Nanobody design against a Vibrio phage integrase SAM-like domain protein

The target was a phage integrase SAM-like domain-containing protein from Vibrio, possibly a single domain of it. The site took in a helical stretch rich in histidine, asparagine and basic residues, together with neighbouring loops.

Target sequence: MKIRPQETIREAIDKNVDFRKHTVAPSTLRADKSKAQKLKAYLPNRPVGEFTHSDIHDIVNKLHRRYKNKTINEYLSILRAVFKRAKRDGVIEIDPMEGIDNLSVVNLEPMPFEKSEIKKCTIHL

Starting nanobody, 123 residues: QVQLQESGGGLVQAGGSLRLSCTASGRTFSITSMGWFRQAPGKEREFVATVILSGGITDYADSVKGRFTISRDNAKNTVYLQMNSLKPEDTAVYYCAAKVDTDDDSDIVIEYWGQGTQVTVSS

The predicted pose of the binder on its target:
């Protein structure tokens, strides 16, 4: 019986990024590679099939110690692509990303503070 | 700018319970997580517990798992740390922390800290 090596999470990320060299500009590819390298620092380098929902929660908690929610959502997108491919290829039956929503992002820029210019408004604490 | 106010510290006998509270004020809409750290005399500040406000994802230090519970009151911008089965080793100043996202190009969160509340567990 021939045993084939299981693809690790870091290998899968690298393959997904490398595939993009056919569809994006070189500067975009360099940015994608940099992002992937930062994400890999937070991942145990295990076969893709060994990841559980609990492992993804642990990764999110580690990322949240340093990164904003918007940045974490970019990392989650990379992981979703890896596990979706793995499920499609039959490497896994259950996607550990199922039920893991993107984190809420506050996209509103503060309006310029103009209250000192508005005579009819008073702001109180 | 976010201000954090802890309360609920005190003296308790080993095996007892205490509940800490931390209330956030100021630009609270930008807070993405809140949590607790502690520092015993002569030691480095250590992680205790955190909750990511989006989705309510929690994390705990191994030394407190099963004994401490972090929870949140969304309406009051308040997090609680329920501390059960307290040990003398839990004696420390407990600090509330909040992580805040900024709307700029940086990937990195900003942290705010409370003044701390003393917890003393007598044997």
């Amino acid at each position: 019986m021939k045993i084939r090596p299981q693809e690790t999470i870091r290998e899968a990320i690298d393959k997904n990024v490398d595939f993009r060299k056919h569809t994006v500009a070189p500067s975009t590819l360099r940015a994608d590679k940099s992002k992937a390298q930062k994400l890999k620092a937070y991942l145990p380098n295990r076969p893709v099939g060994e990841f559980t929902h609990s492992d993804i929660h642990d990764i999110v908690n580690k990322l949240h110690r340093r990164y904003k929610n918007k940045t974490i959502n970019e990392y989650l997108s990379i992981l979703r692509a890896v596990f979706k491919r793995a499920k499609r290829d039959g490497v896994i039956e259950i996607d550990p990303m199922e039920g893991i929503d993107n984190l809420s992002v506050v996209n509103l820029e503060p309006m310029p503070f103009e209250k000192s210019e508005i005579k009819k408004c008073t702001i109180h604490l | 700018q976010v201000q954090l106010q802890e309360s609920g510290g005190g003296l308790v006998q080993a095996g007892g319970s205490l509940r800490l509270s931390c209330t956030a004020s100021g630009r609270t809409f930008s807070i993405t997580s809140m949590g607790w750290f502690r520092q015993a005399p002569g030691k480095e500040r250590e992680f205790v517990a955190t909750v990511i406000l989006s989705g309510g994802i929690t994390d705990y230090a191994d030394s407190v798992k099963g004994r401490f519970t972090i929870s949140r009151d969304n309406a009051k911008n308040t997090v609680y740390l329920q501390m059960n089965s307290l040990k003398p080793e839990d004696t420390a100043v407990y600090y509330c922390a909040a992580k805040v996202d900024t709307d700029d190009d940086s990937d990195i969160v900003i942290e705010y800290w409370g003044q701390g509340t003393q917890v003393t567990v007598s044997s």

All structures and effects on binding were computed, not measured. Numbering is sequential along each chain, rather than by an antibody scheme. Each candidate carried a pair of replacements in the binder and was compared with the working design, the best so far.

Following Ser33→Tyr in CDR1 and Thr58→Asn in CDR2, the target was predicted to be bound far worse. Ser33 had grazed target His64, and the backbone of Thr58 had hydrogen-bonded to target Asn61. The candidate had no reliable pose, so crowding by the tyrosine was only a possible cause.

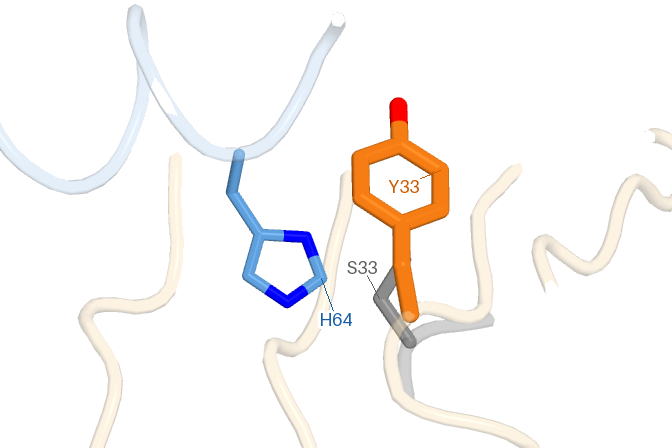
Ser33→Tyr beside target His64, with the old side chain gray, the new one orange and the target blue. Here and below, any dashes link polar atoms that lie close in one sampled model; only those that persist from model to model count as bonds in the text.

Arg27→Tyr in CDR1 with Asp59→Asn in CDR2 weakened predicted binding. Arg27 had no stable contact, whereas Asp59 lay against target Asn61 and formed a salt bridge with target Arg65. No dependable pose emerged, but neutral asparagine cannot keep that charge pairing, which may have mattered.

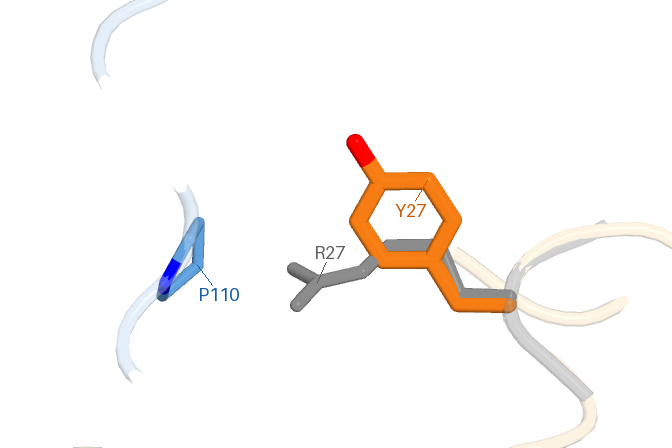
Arg27→Tyr with target Pro110.

The computed consequence of Lys99→Arg and Thr102→Val, both in CDR3, was strengthened binding. Lys99 had rested on target His64 and Arg65; arginine, with more hydrogen-bond donors, stayed on Arg65 and bonded to its backbone. Val102 gave up threonine's side-chain bond to target Lys68, kept the backbone one and packed against target Met111. Binder Asp104 lost its backbone bond to Lys68. Either replacement could have supplied the gain, and both entered the working design.

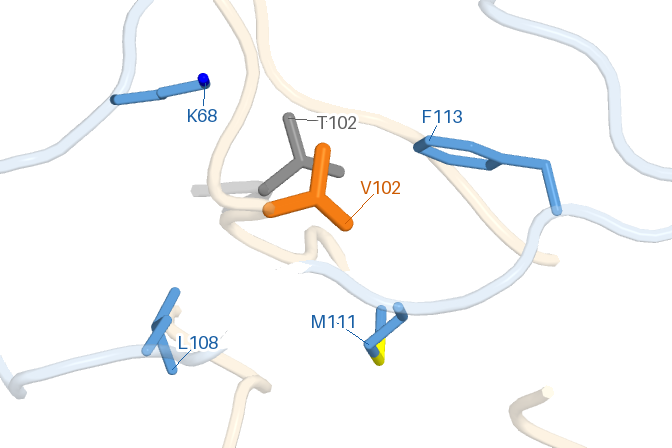
Thr102→Val with target Lys68, Leu108, Met111 and Phe113.

Judged against the new working design, the modelled hold with Ser30→Phe in CDR1 and Ile57→His in CDR2 was far looser. Ser30 had only brushed target Leu108, and Ile57 target His57, Val60 and Asn61. With such light contacts and no trustworthy new pose, the loss went unexplained.

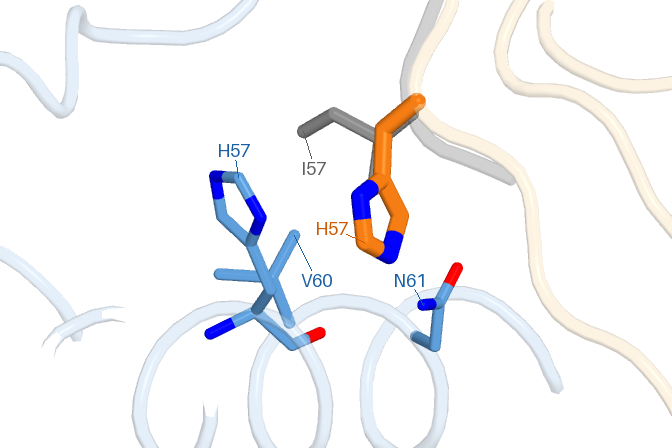
Binder Ile57→His with target His57, Val60 and Asn61.

Arg27→Lys and Thr32→Gly, both in CDR1, left the predicted hold looser. Arg27 had by now settled against target Met111, a contact lysine did not maintain. Thr32 had packed on target Asn69, while glycine merely skimmed target His64. The pose moved and binder Asp101 lost its bond to the Asn69 backbone, suggesting that a side chain at 32 helped seat the loops.

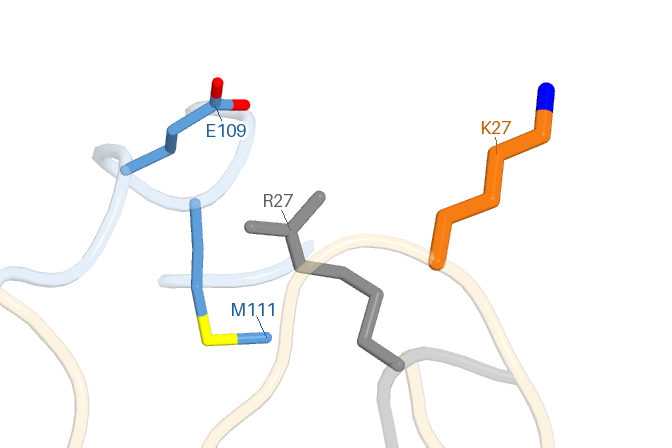
Arg27→Lys with target Glu109 and Met111.

With Ile52→Thr in CDR2 and Asp107→Gly in CDR3, the target was expected to be bound far worse. Ile52 had lain against target Asn61 and His64. Asp107 had packed on target Tyr67 and Thr71 and hydrogen-bonded to Thr71 and the Lys68 backbone. No convincing pose was found; both replacements removed side-chain material from the interface, so either could have been responsible.

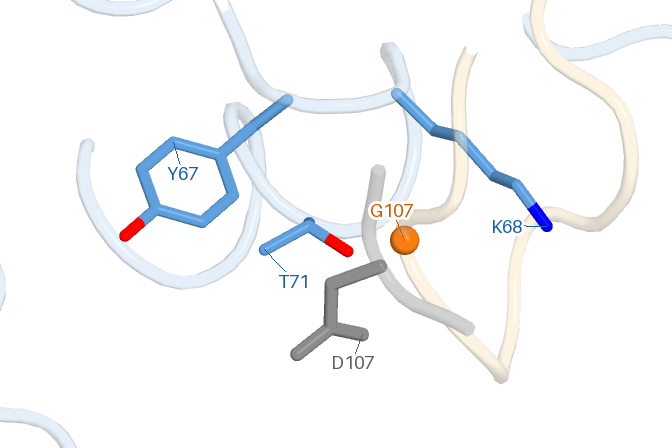
Asp107→Gly with target Tyr67, Lys68 and Thr71.

Ile52→Trp with Asp101→Asn in CDR3 greatly weakened predicted binding, and the pose was unresolved. Tryptophan may have been too large for isoleucine's place by target His64. Asparagine removed the charge from a residue that had lain against target Lys68 and bonded to the Asn69 backbone. Both a smaller and a larger residue at 52 had now lost, though neither was tried alone.

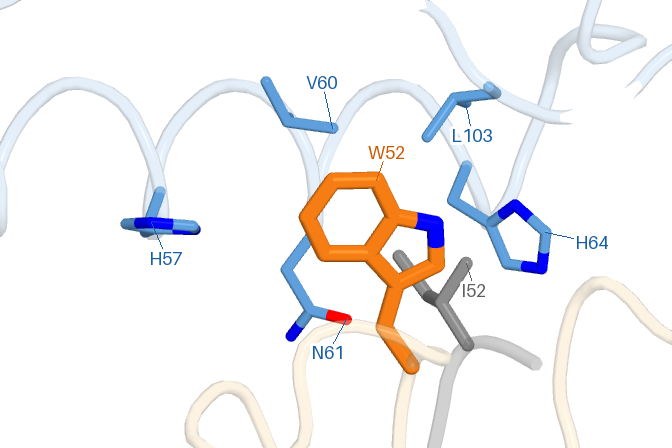
Ile52→Trp with target His57, Val60, Asn61, His64 and Leu103.

The modelled consequence of Gly55→Leu in CDR2 and Ile108→Asn in CDR3 was stronger binding. Glycine had made no lasting contact, but leucine packed against target Asp101 and Leu103, plausibly burying more nonpolar surface. Position 108 moved from target Arg66 and Tyr67 to Ile118 as the pose shifted. Binder Ile57 gained target Val60, Arg99 moved its backbone-directed bond from target Arg65 to His64, and Ser54 lost a bond to target Ser104. Both replacements were carried forward.

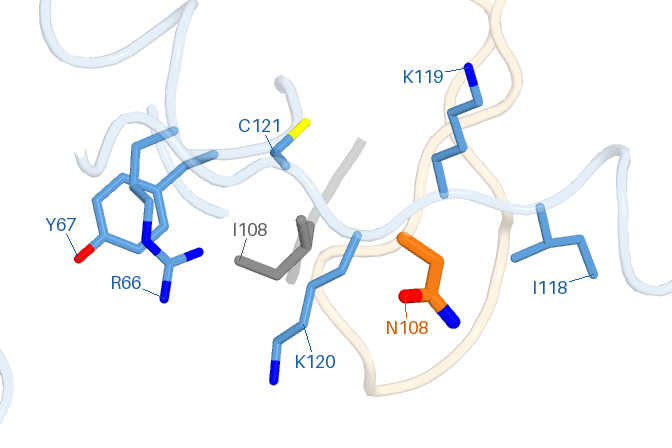
Ile108→Asn with target Arg66, Tyr67, Ile118 and Lys119.

Against this working design, Asp103→Glu and Ile110→Phe in CDR3 gave a far looser predicted hold. Asp103 had scarcely met target Asn107 and Leu108, while glutamate gained a salt bridge to target Lys70 and a backbone bond to Val106. However, Ile110 had nestled against target Phe113, Glu117 and Ile118, and phenylalanine found no steady partner. In the altered pose, binder Ser54 also left target Ser104. The lost packing may have outweighed the new polar contacts.

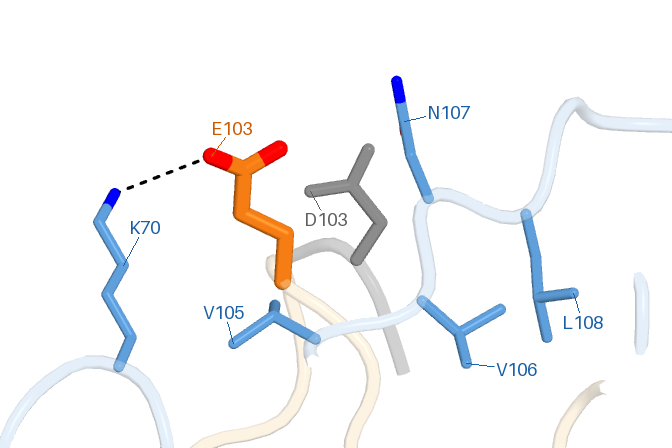
Asp103→Glu with target Lys70, Val106, Asn107 and Leu108.

Ile110→Phe with Glu111→Asn, also in CDR3, left the computed hold looser. Phenylalanine again abandoned isoleucine's patch, only grazing target His64, and asparagine lost glutamate's salt bridge to target Lys119. The binder shifted, and new contacts from its Phe47 to target Arg65 and its Asp101 to target Asn69 apparently did not compensate.

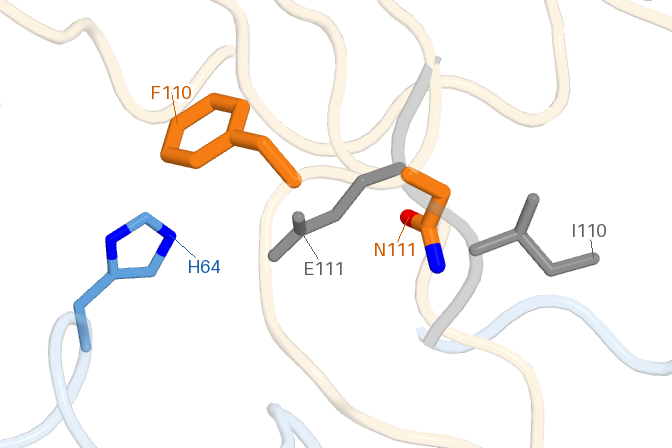
Ile110→Phe and Glu111→Asn with target His64.

Following Asp101→Thr and Glu111→Arg, the target was predicted to be bound much worse. Threonine lost aspartate's contact with target Lys68 and its bond to the Asn69 backbone. Arginine exchanged the salt bridge to target Lys119 for a bond to the Arg65 backbone, and the pose changed. Removing acidic groups and adding a positive one probably suited this basic surface poorly.

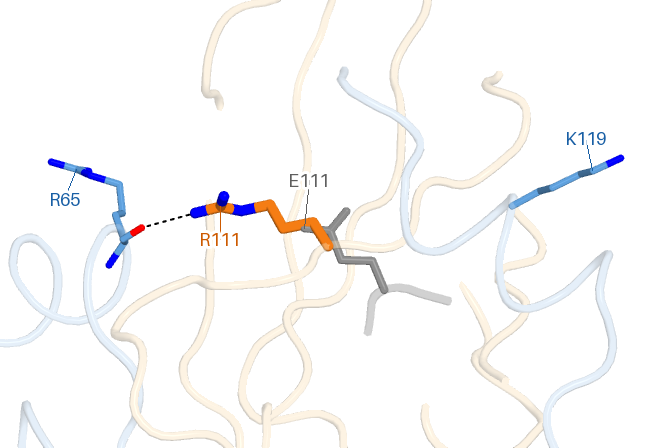
Glu111→Arg with target Arg65 and Lys119.

Ile57→Ser with Val100→Met in CDR3 sharply weakened modelled binding. Serine hydrogen-bonded to target His57 but gave up isoleucine's packing on His57 and Val60, while methionine, like valine, hardly reached target Leu108. Binder Leu55 moved toward the vacated surface, and Asp107 lost target Tyr67 and Thr71. A hydrogen bond seemed a poor substitute for nonpolar contact here.

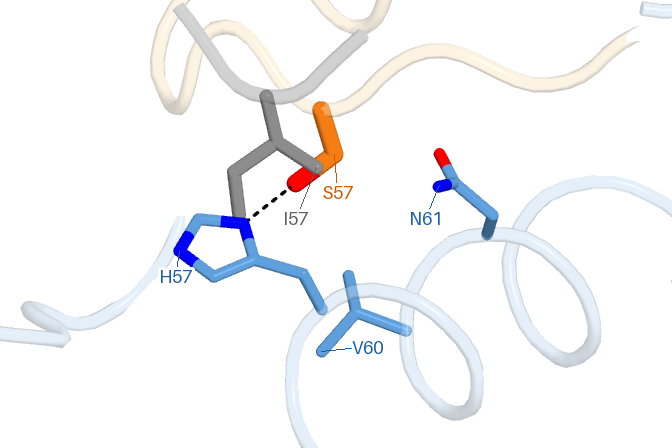
Binder Ile57→Ser with target His57, Val60 and Asn61.

The predicted consequence of Thr32→Ser and Glu111→Asn was strengthened binding. Where threonine had packed on target Asn69, serine hydrogen-bonded to it. Binder Asp101 also gained a bond to Asn69, and Ser30 met target Val106, although Ser54 left target Ser104. Asn111 gave up the salt bridge to target Lys119 and only brushed His124 and Leu125. Since Glu111→Asn had also appeared in a losing pair, the bonds around Asn69 were the likelier explanation, though unproven. Both replacements joined the working design.

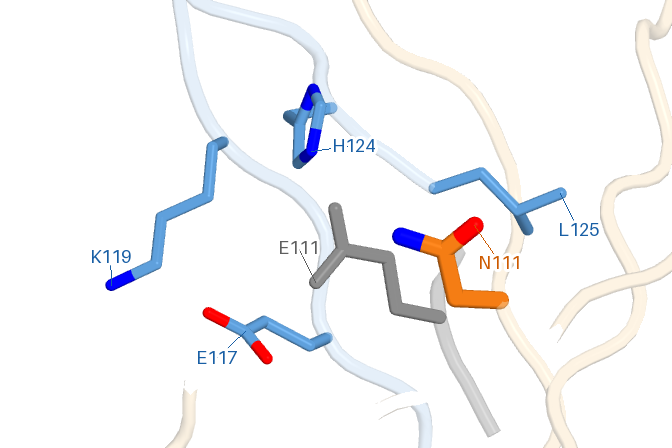
Glu111→Asn with target Glu117, Lys119, His124 and Leu125.

Compared with that design, the expected hold with Asp105→Leu and Asp107→Ser in CDR3 was looser. Both aspartates had been lightly touching target Lys68; serine still did, but leucine had no steady contact. Binder Ser32 lost its bond to target Asn69, and Asp101 its backbone bond to target Val106. The lost charges may have helped position the loop.

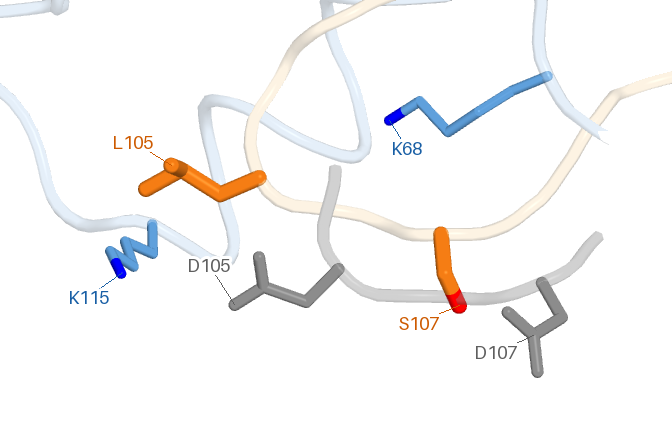
Asp105→Leu and Asp107→Ser with target Lys68 and Lys115.

Asp101→Tyr and Asp104→Glu in CDR3 left the predicted hold far looser, with no credible pose. Asp101 had bonded to the side chain and backbone of target Asn69 and to the Val106 backbone, an arrangement a bulky ring would probably disturb. Asp104 had formed a salt bridge and a backbone bond with target Lys68; glutamate kept the charge but lengthened the reach.

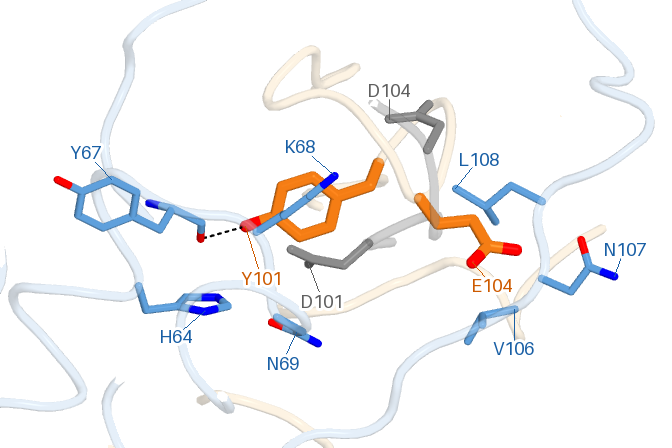
Asp101→Tyr and Asp104→Glu with target Lys68, Asn69 and Val106.

After Arg99→Thr and Ile110→Phe, the target was expected to be bound far worse. Arg99 had bonded to target Asn69 and the backbones of His64 and Tyr67, and packed against His64 and Leu125. Ile110 no longer had a stable contact. The candidate's pose was uncertain, but threonine was probably too short to replace arginine's network.

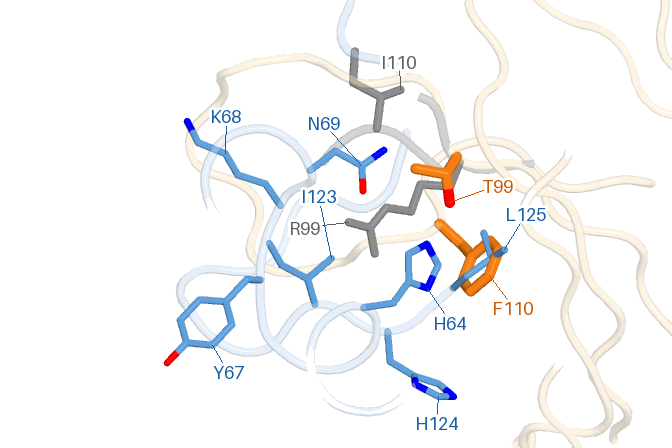
Arg99→Thr and Ile110→Phe with target His64, Tyr67, Asn69 and Leu125.

Asp107→Phe with Val109→Leu in CDR3 weakened computed binding. Phenylalanine traded faint contacts with target Lys68 and Ile123 for one with Lys120, and leucine packed on target Cys121 instead of valine's Lys68 and Ile123. Despite new packing elsewhere, binder Ser32 lost its bond to target Asn69 and Asp101 its bond to target Val106, suggesting that the added bulk unsettled the loops.

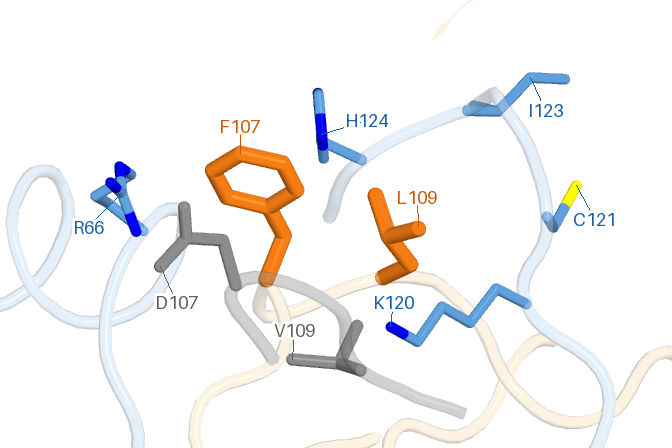
Asp107→Phe and Val109→Leu with target Lys120, Cys121 and Ile123.

The modelled consequence of Ser30→Gly and Ile57→Trp was weakened binding. Glycine lost serine's contact with target Val106, while tryptophan kept target His57 and Val60 and added Ile100. Binder Ser54 regained target Ser104, but Ser32 and Asp101 both lost bonds to the side chain of target Asn69, which may have cost more than the extra packing returned.

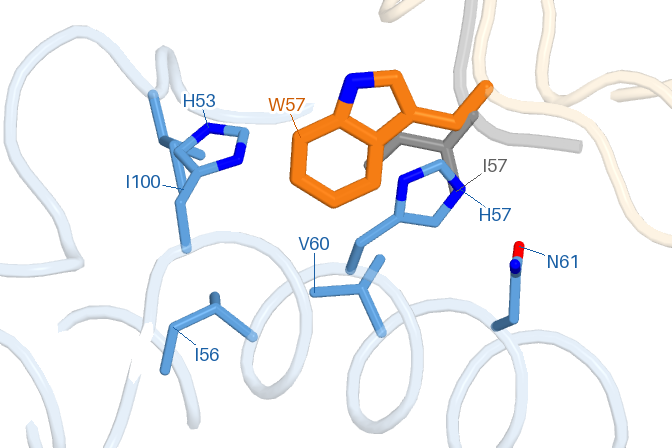
Binder Ile57→Trp with target His57, Val60 and Ile100.

The best design overall carried Thr32→Ser, Gly55→Leu, Lys99→Arg, Thr102→Val, Ile108→Asn and Glu111→Asn. It was predicted to bind far better than the starting nanobody, with a confidently modelled interface.

Final sequence: QVQLQESGGGLVQAGGSLRLSCTASGRTFSISSMGWFRQAPGKEREFVATVILSLGITDYADSVKGRFTISRDNAKNTVYLQMNSLKPEDTAVYYCAARVDVDDDSDNVINYWGQGTQVTVSS

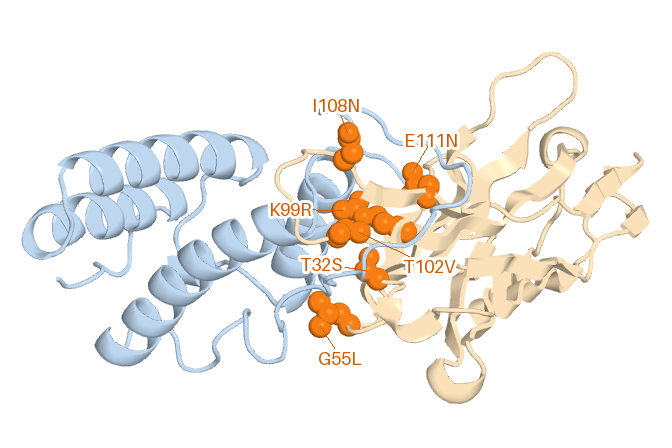
The final complex, with the target pale blue, the binder pale orange and side chains that differ from the start as orange spheres.

The predictions favored a polar network around target Asn69, supplied by a small hydroxyl at binder position 32, a long arginine at 99 and a short aspartate at 101. Arg99 also engaged the backbone of target His64 and Tyr67, while binder Asp101 and Asp103 bonded to that of target Val106. The target's basic residues were met by acidic ones, with binder Asp59 at Arg65, Asp103 at Lys70 and Asp104 at Lys68. Medium-sized aliphatic side chains suited the surrounding surfaces: binder Ile52 on target His64 and Leu103, Leu55 on Ile100 and Leu103, Ile57 on His57 and Val60, Val102 on Leu108, and Val109 on Lys68 and Ile123.

The predictions disfavored removing aspartates, shortening Arg99, making position 57 polar and introducing aromatic rings, as in the repeated trials of Phe110. The salt bridge from binder position 111 proved dispensable, whereas new contacts did not pay off when bonds to target Asn69 were lost. Because replacements always came in pairs, these preferences remained inferences for any single position.